# Edits to a minibinder against a DUF3088 domain-containing protein

The target is a DUF3088 domain-containing protein from Pseudomonadota.

Target sequence: MLFLLPPGFVDQGRREFCPECAEIWGFLHYFPAIKESLDIRYEALAHPRAGLVSLLGEGKWNCPTLVLSEGAPADEAAIKTANGRRYLGSARDIARYFASLYGTPFPRGS

Starting binder: NGGEESERERERRRLQRELRRERKRLARILEEGGKSNEDIIAAYKNVLEKAEKFKVYQDDKRTNARIAMAKEMIAELEA

All structures and changes in binding described here are computed predictions, and none has been checked by measurement.

## 1. L30R/E31F/R62Y/R66Y

On binder helix 1, Leu30 rests against target Gly103 and Phe106, and Glu31 forms a salt bridge with target Arg96. On helix 3, Arg62 and Arg66 both touch target Tyr102 and hydrogen-bond to target Ser69 and the Leu101 backbone, respectively. Computed binding goes down. The variant cannot be placed reliably, and no single edit can be blamed.

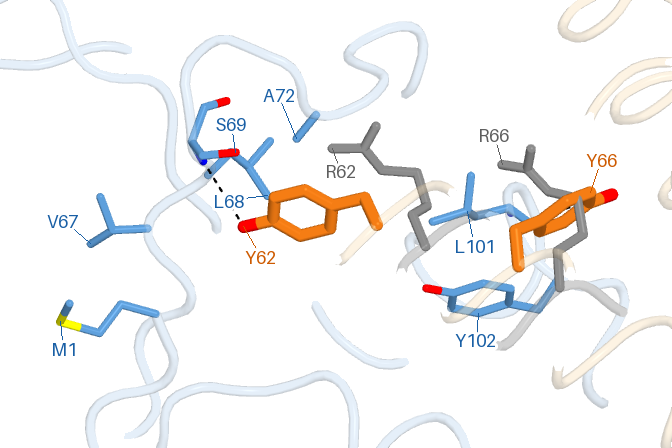
R62Y/R66Y near target Ser69, Ala72, Leu101 and Tyr102, with old side chains gray, new ones orange and target residues blue. Here and below, any dashes link polar atoms that lie close in one sampled model; the text follows the consensus of the predictions, so the two can differ.

## 2. R23M/E31S/R66A/E72Y

Binder Arg23, on helix 1, pairs with target Asp75 and hydrogen-bonds to Ser100. Binder Glu31 and Arg66 hold target Arg96 and Leu101, while Glu72 only grazes target Tyr30. The edits lower computed binding and leave its geometry uncertain. Giving up two salt bridges and a backbone hydrogen bond together may be too costly.

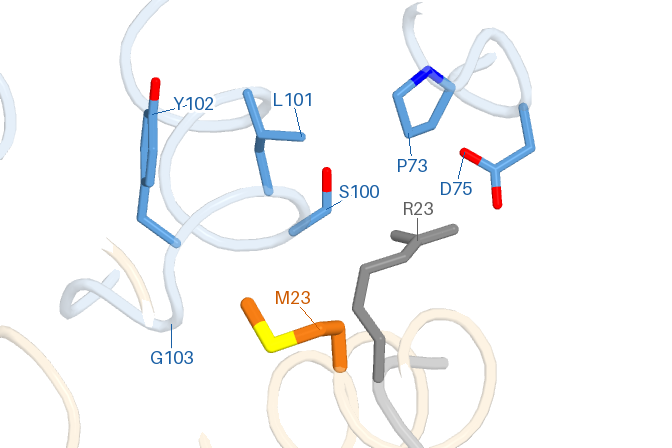
R23M near target Asp75, Ser100 and Leu101.

## 3. E31V/R66Y

Binder Glu31 touches target Phe106 as well as Arg96, and binder Arg66 lies along target Leu101 and Tyr102. Computed binding falls, with no dependable model of the complex. Valine cannot form a salt bridge, and a rigid tyrosine may fit poorly at 66; either could be responsible.

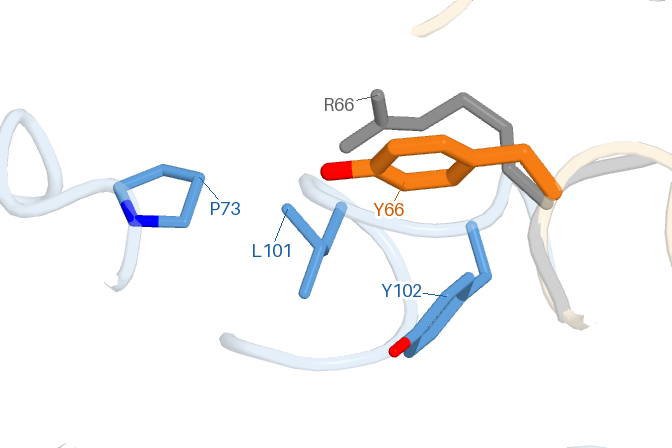
R66Y beside target Pro73, Leu101 and Tyr102.

## 4. R23E/E31D/Y44F/E72K

Binder Tyr44, on helix 2, hydrogen-bonds to the backbone of target Gly103. Binder Arg23 and Glu31 supply salt bridges, and Glu72 is peripheral. Computed binding goes down sharply, and the binder's position is unresolved. Phenylalanine lacks the bonding hydroxyl, aspartate has less reach than glutamate, and Glu23 may be repelled by target Asp75.

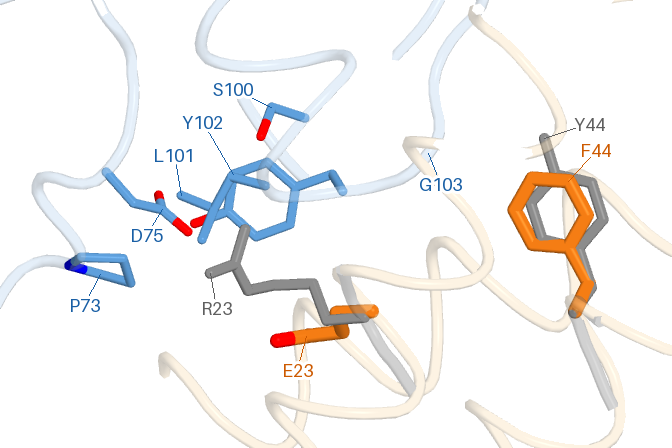
R23E/Y44F near target Asp75, Ser100 and Gly103, with the variant laid onto the earlier design's pose.

## 5. R66A/M69W

Binder Met69, on helix 3, sits among target Phe31, Ile34 and Tyr102, and binder Arg66 also meets Tyr102. The result is lower computed binding, without a trustworthy placement. Tryptophan may be too bulky for a site that suits flexible methionine, while alanine removes most of the side chain at 66.

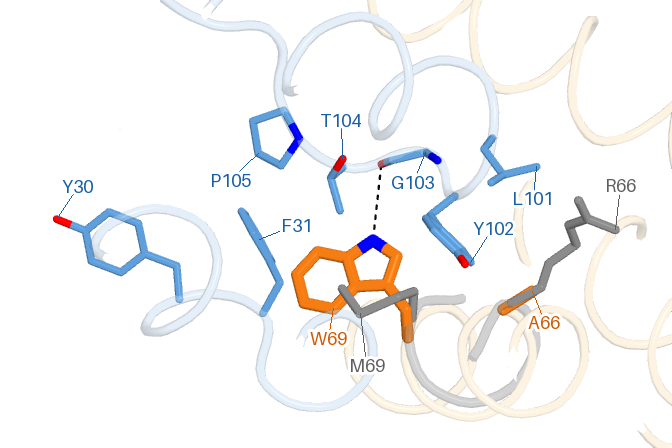
M69W/R66A near target Phe31, Leu101 and Tyr102.

## 6. R23Y/R62E

Binder Arg23 engages target Asp75, Ser100 and Leu101. Binder Arg62 bonds to target Ser69 and lies over Ala72, Pro73, Leu101 and Tyr102. Computed binding goes up, making this the best design so far.

Tyr23 rests on target Leu101 and Tyr102, which Glu62 only brushes. Binder Arg20 gains a hydrogen bond to the target Gly71 backbone, and binder Met69 reaches target Thr104. These contacts may offset the lost polar ones, but they do not clearly explain the gain.

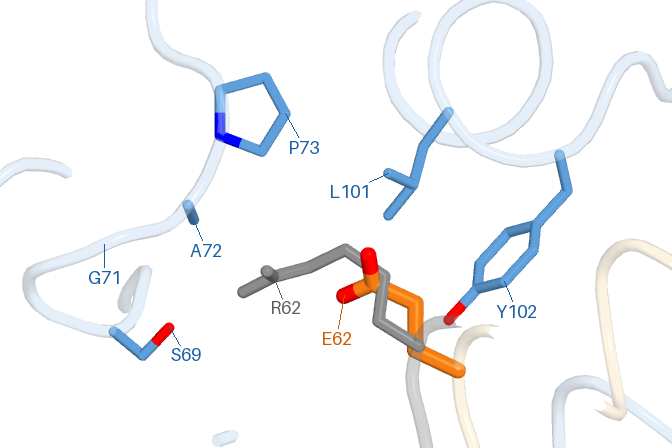
R62E near target Ser69, Ala72, Pro73, Leu101 and Tyr102.

## 7. R20N/Y23G/E62D/R66A

Binder Arg20 contacts target Gly71 and Pro73. Binder Tyr23, Arg66 and, faintly, Glu62 meet target Leu101 and Tyr102. A large drop in computed binding follows, and no convincing complex emerges. Every edit shortens a side chain, probably stripping cover from this patch, and glycine may also loosen helix 1.

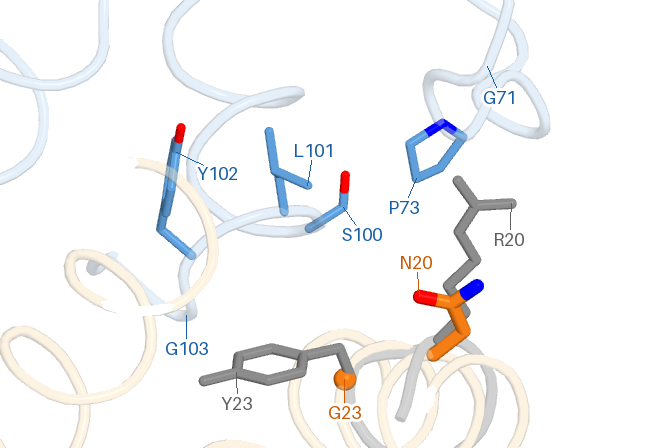
Y23G/R20N near target Gly71, Pro73, Leu101 and Tyr102, with the variant laid onto the earlier design's pose.

## 8. Y23R/A65V

Binder Tyr23 touches target Leu101 and Tyr102, and binder Ala65, on helix 3, touches target Ala33 and Tyr102. Computed binding rises, and both edits are kept.

Arg23 recovers the salt bridge to target Asp75 and the bond to the Ser100 backbone. Val65 adds target Ile34, suggesting that it fills a hydrophobic space better than alanine. Binder Glu62 picks up target Pro73, although the contacts that binder Arg20 and Met69 gained in variant 6 disappear, as does that of binder Arg66 with target Tyr102.

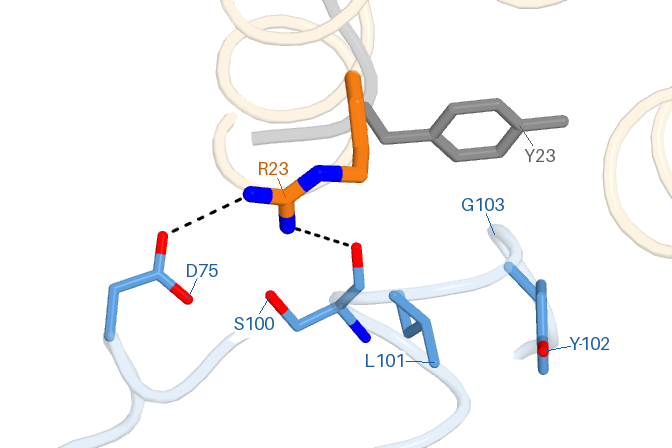
Y23R near target Asp75, Ser100 and Leu101.

## 9. K24V/E31P/Y44R

Binder Lys24, on helix 1, pairs with target Asp75, while binder Glu31 and Tyr44 bond to target Arg96 and Gly103. Computed binding goes down steeply, and the variant has no well-defined position. Besides removing a salt bridge, proline may distort the helix, and arginine is probably a poor substitute for the ring at 44.

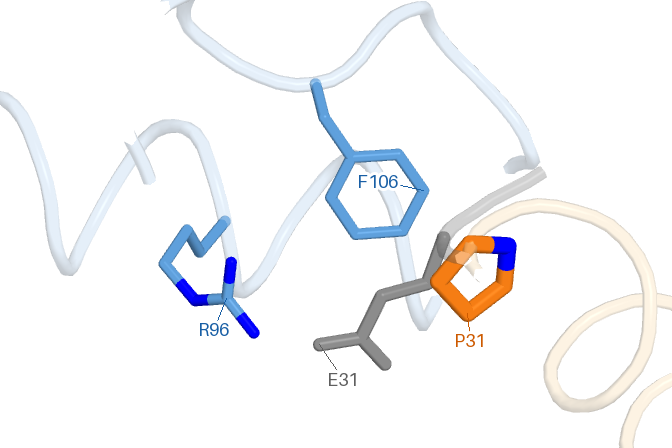
E31P beside target Arg96 and Phe106.

## 10. L30Q/M73F

Binder Leu30 covers target Gly103 and Phe106, and binder Met73, on helix 3, touches target Phe31 and Pro105. This pair reduces computed binding. Gln30 retains only Phe106, while Phe73 adds target Gly103 and Thr104. A polar group in a nonpolar site may outweigh those additions, or the new ring may crowd the target loop.

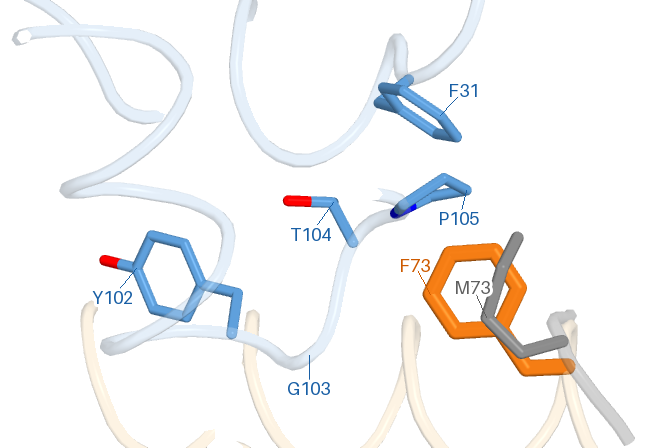
M73F near target Phe31, Gly103, Thr104 and Pro105.

## 11. L30A/Y44H

Binder Leu30 and Tyr44 both rest against target Gly103, with Tyr44 also bonding to its backbone. Computed binding falls markedly. Ala30 touches only target Phe106, and His44 stays against Gly103 without the hydrogen bond. Both replacements seem too short to hold this loop, where glycine leaves the backbone exposed.

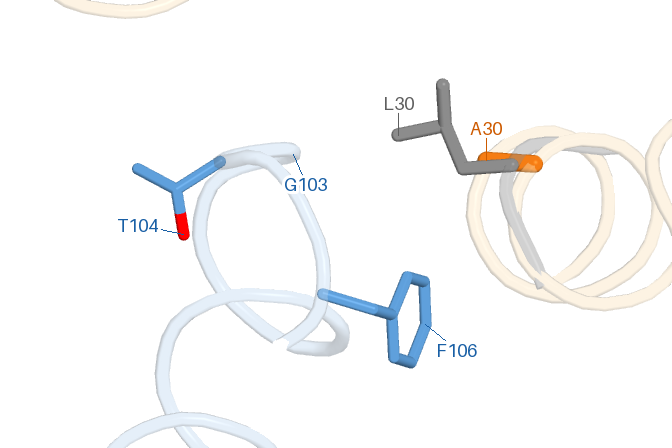
L30A near target Gly103, Thr104 and Phe106.

## 12. K24R/A27R/Y57F

On binder helix 1, Lys24 pairs with target Asp75 and Ala27 sits against target Ser100. Binder Tyr57 makes no lasting target contact. The variant loses a great deal of computed binding.

Arg27 bonds to target Glu76 and Ser100 but brings its positive charge close to Arg96. Arg24 disengages, Phe57 stays out of contact, and binder Arg23 loses target Asp75 and Leu101. A long side chain at 27 may push the helix out of place.

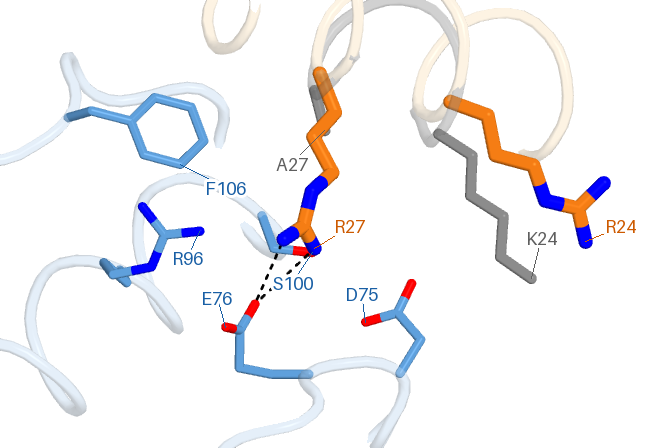
A27R/K24R near target Asp75, Glu76, Arg96 and Ser100.

## 13. A27G/R66M

Binder Ala27 touches target Ser100, and binder Arg66 bonds to the target Leu101 backbone. Computed binding goes down substantially.

Gly27 only skims target Phe106, and Met66 trades the hydrogen bond for contact with target Tyr102. Binder Lys61 gains a bond to the target Ser37 backbone, but binder Lys24 loses its salt bridge and Glu62 loses its packing. Glycine is the likelier cause, since it removes a close-fitting methyl group and tends to destabilize helices.

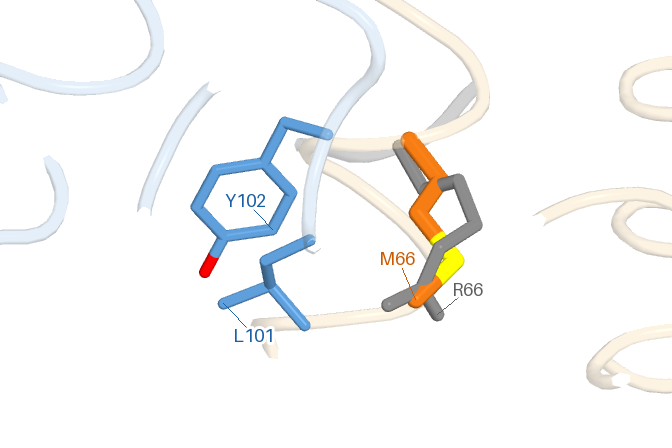
R66M beside target Leu101 and Tyr102.

## 14. R23E/E62Y/V65L

Binder Arg23 holds target Asp75 and Ser100, binder Glu62 touches target Pro73 and Tyr102, and binder Val65 meets target Ala33, Ile34 and Tyr102. Here computed binding declines.

Glu23 and Tyr62 make only faint contacts, Leu65 misses Ile34, and binder Arg66 loses its backbone bond. Binder Arg20 now pairs with Asp75, apparently without making up for the looser fit.

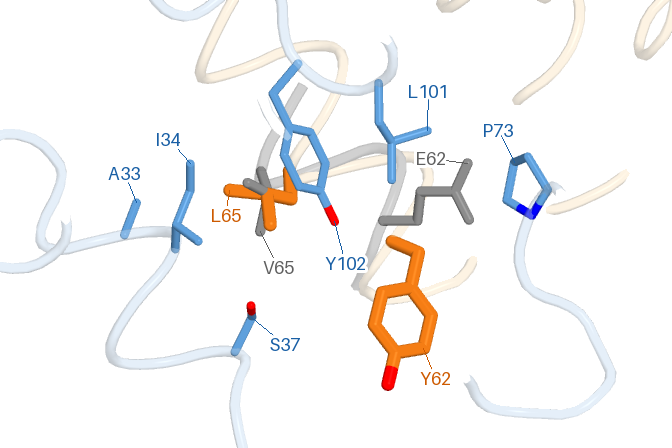
V65L/E62Y near target Ala33, Ile34, Pro73 and Tyr102.

## 15. K24R/E31Q/K61I/R66G

Binder Lys24 and Glu31 pair with target Asp75 and Arg96. On binder helix 3, Lys61 touches target Ser37 and Arg66 bonds to target Leu101. Computed binding drops heavily, and the arrangement of the complex is uncertain. Glutamine cannot form the salt bridge and glycine may weaken helix 3, but the effects are not separable.

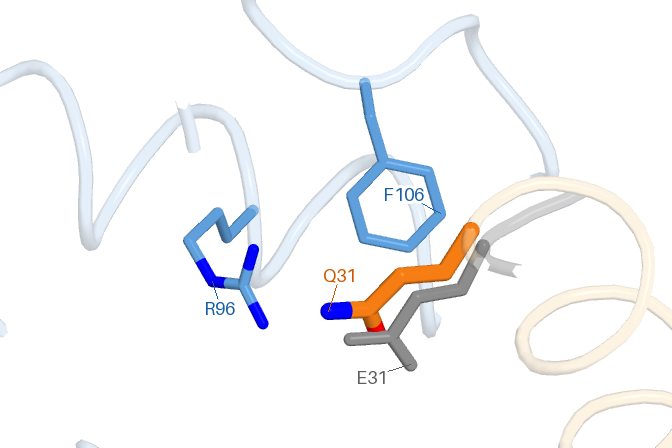
E31Q beside target Arg96 and Phe106.

## 16. D39E/E62I/R66I/A68I

On binder helix 3, Glu62 touches target Pro73 and Tyr102, Arg66 bonds to target Leu101, and Ala68 grazes target Ala33. Binder Asp39 is off the interface. Computed binding goes up, and all four edits carry forward.

Ile62 nestles against target Ala72, Leu101 and Tyr102, Ile66 against Tyr102, and Ile68 against Ala33. Glu39 makes no lasting contact. Hydrophobic packing along helix 3 plausibly more than repays the lost hydrogen bond.

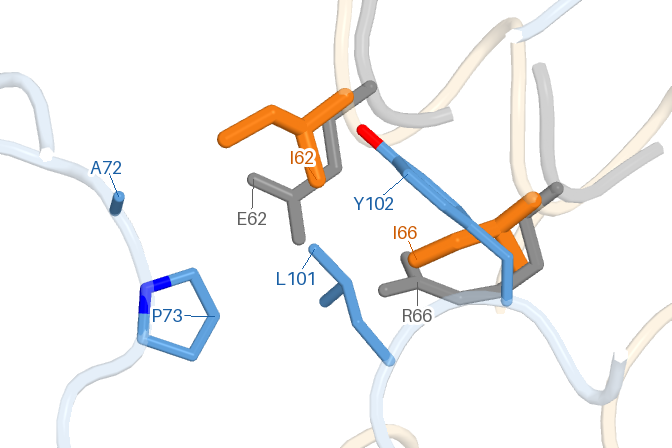
E62I/R66I near target Ala72, Leu101 and Tyr102.

## 17. E31R/E78R

Binder Glu31 contacts target Arg96 and Phe106, while binder Glu78 does not engage the target. Computed binding is essentially unchanged, so the edits are not kept. Arg31 still touches Phe106, pairs with target Glu76 and hydrogen-bonds to Ser100; Arg78 adds no contact. One salt bridge appears to substitute for another.

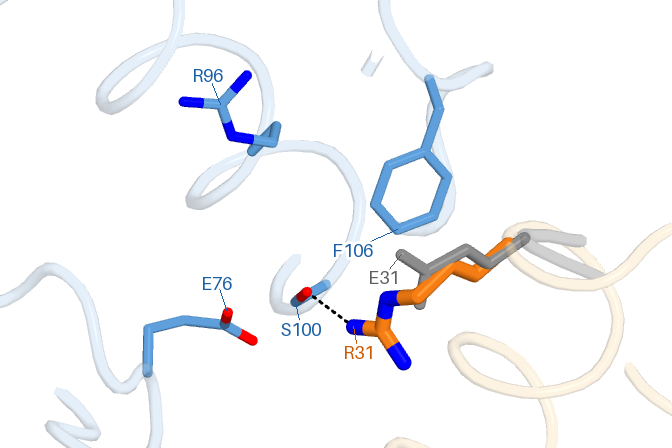
E31R near target Glu76, Arg96, Ser100 and Phe106.

## 18. I62R/I66M

Binder Ile62 touches target Ala72, Leu101 and Tyr102, and binder Ile66 also touches Tyr102. Computed binding holds about level, and the isoleucines stay.

Arg62 bonds to target Ser69 and the Gly71 backbone while lying over Ala72, Pro73 and Tyr102. Met66 keeps the Tyr102 contact. Position 62 seems to accept either polar bonding or nonpolar packing, and the tolerance of Met66 supports glycine as the problem in variant 13.

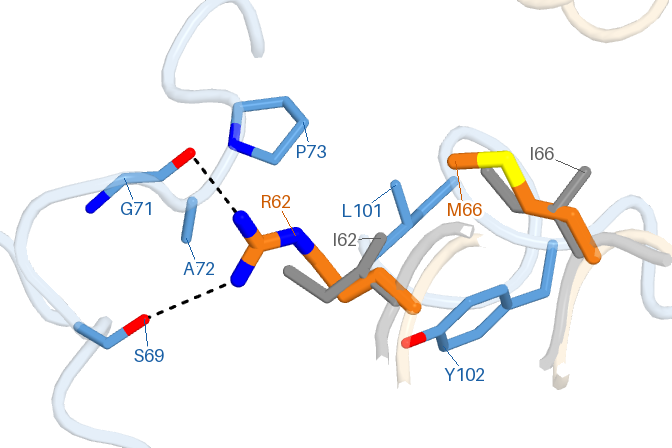
I62R/I66M near target Ser69, Gly71, Ala72, Pro73 and Tyr102.

## 19. K24M/I40Q/M73L

Binder Lys24 pairs with target Asp75, binder Met73 lightly touches target Phe31, Gly103 and Pro105, and binder Ile40 is away from the interface. Computed binding increases, and the edits are kept.

Met24 lies against target Asp75 and Ser100, and binder Arg20 gains packing against Asp75. Leu73 makes only light contacts and Gln40 none. Asp75 may not need the lysine when binder arginines are nearby, though no edit can be credited alone.

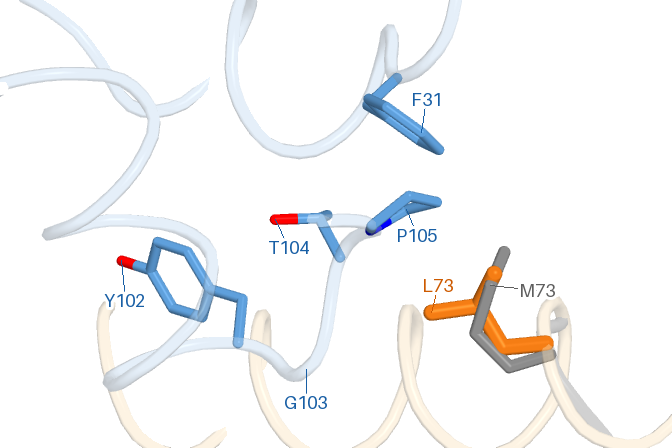
M73L near target Phe31, Tyr102, Gly103 and Thr104.

## What the target wants from a binder

Variant 19 is the best overall, with a confidently modelled interface and computed binding far above the start. Its net edits are K24M/D39E/I40Q/R62I/A65V/R66I/A68I/M73L.

Final binder: NGGEESERERERRRLQRELRRERMRLARILEEGGKSNEEQIAAYKNVLEKAEKFKVYQDDKITNVIIIMAKELIAELEA

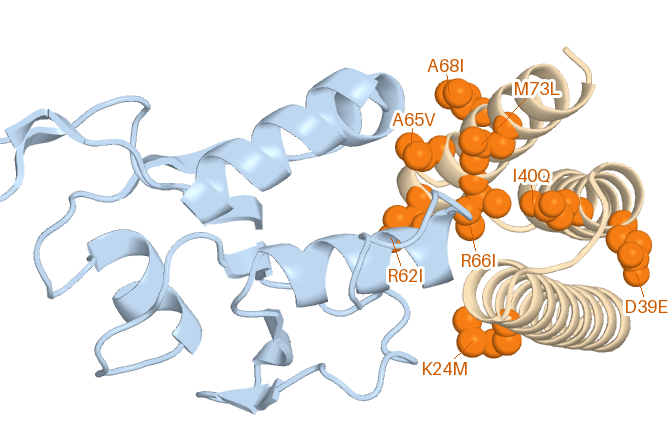
The final complex, with the target pale blue, the binder pale orange and side chains that differ from the start as orange spheres.

Most of these preferences are inferred from combined edits. On binder helix 1, the predictions favor Arg20 and Arg23 paired with target Asp75, Met24 and a small Ala27 against target Ser100, and Leu30 over target Gly103 and Phe106. Position 31 appears to need a long, charged side chain, either glutamate for target Arg96 or arginine for target Glu76. On helix 2, Tyr44 supplies both a ring and a hydrogen bond to target Gly103.

On helix 3, the predictions favor medium-sized hydrophobic side chains: Ile62, Val65, Ile66, Ile68 and Met69. These cover target Phe31, Ala33, Ile34, Ala72, Leu101 and Tyr102. Arg62 with Met66 is a comparable alternative.

Computed binding is lower in variants that put glycine or proline in the interface helices, an acid at 23, arginine at 24 or 27, a small or polar residue at 30, or an uncharged or short residue at 31. The predictions likewise disfavor replacing Tyr44 and placing aromatic rings at binder positions 62, 66, 69 or 73.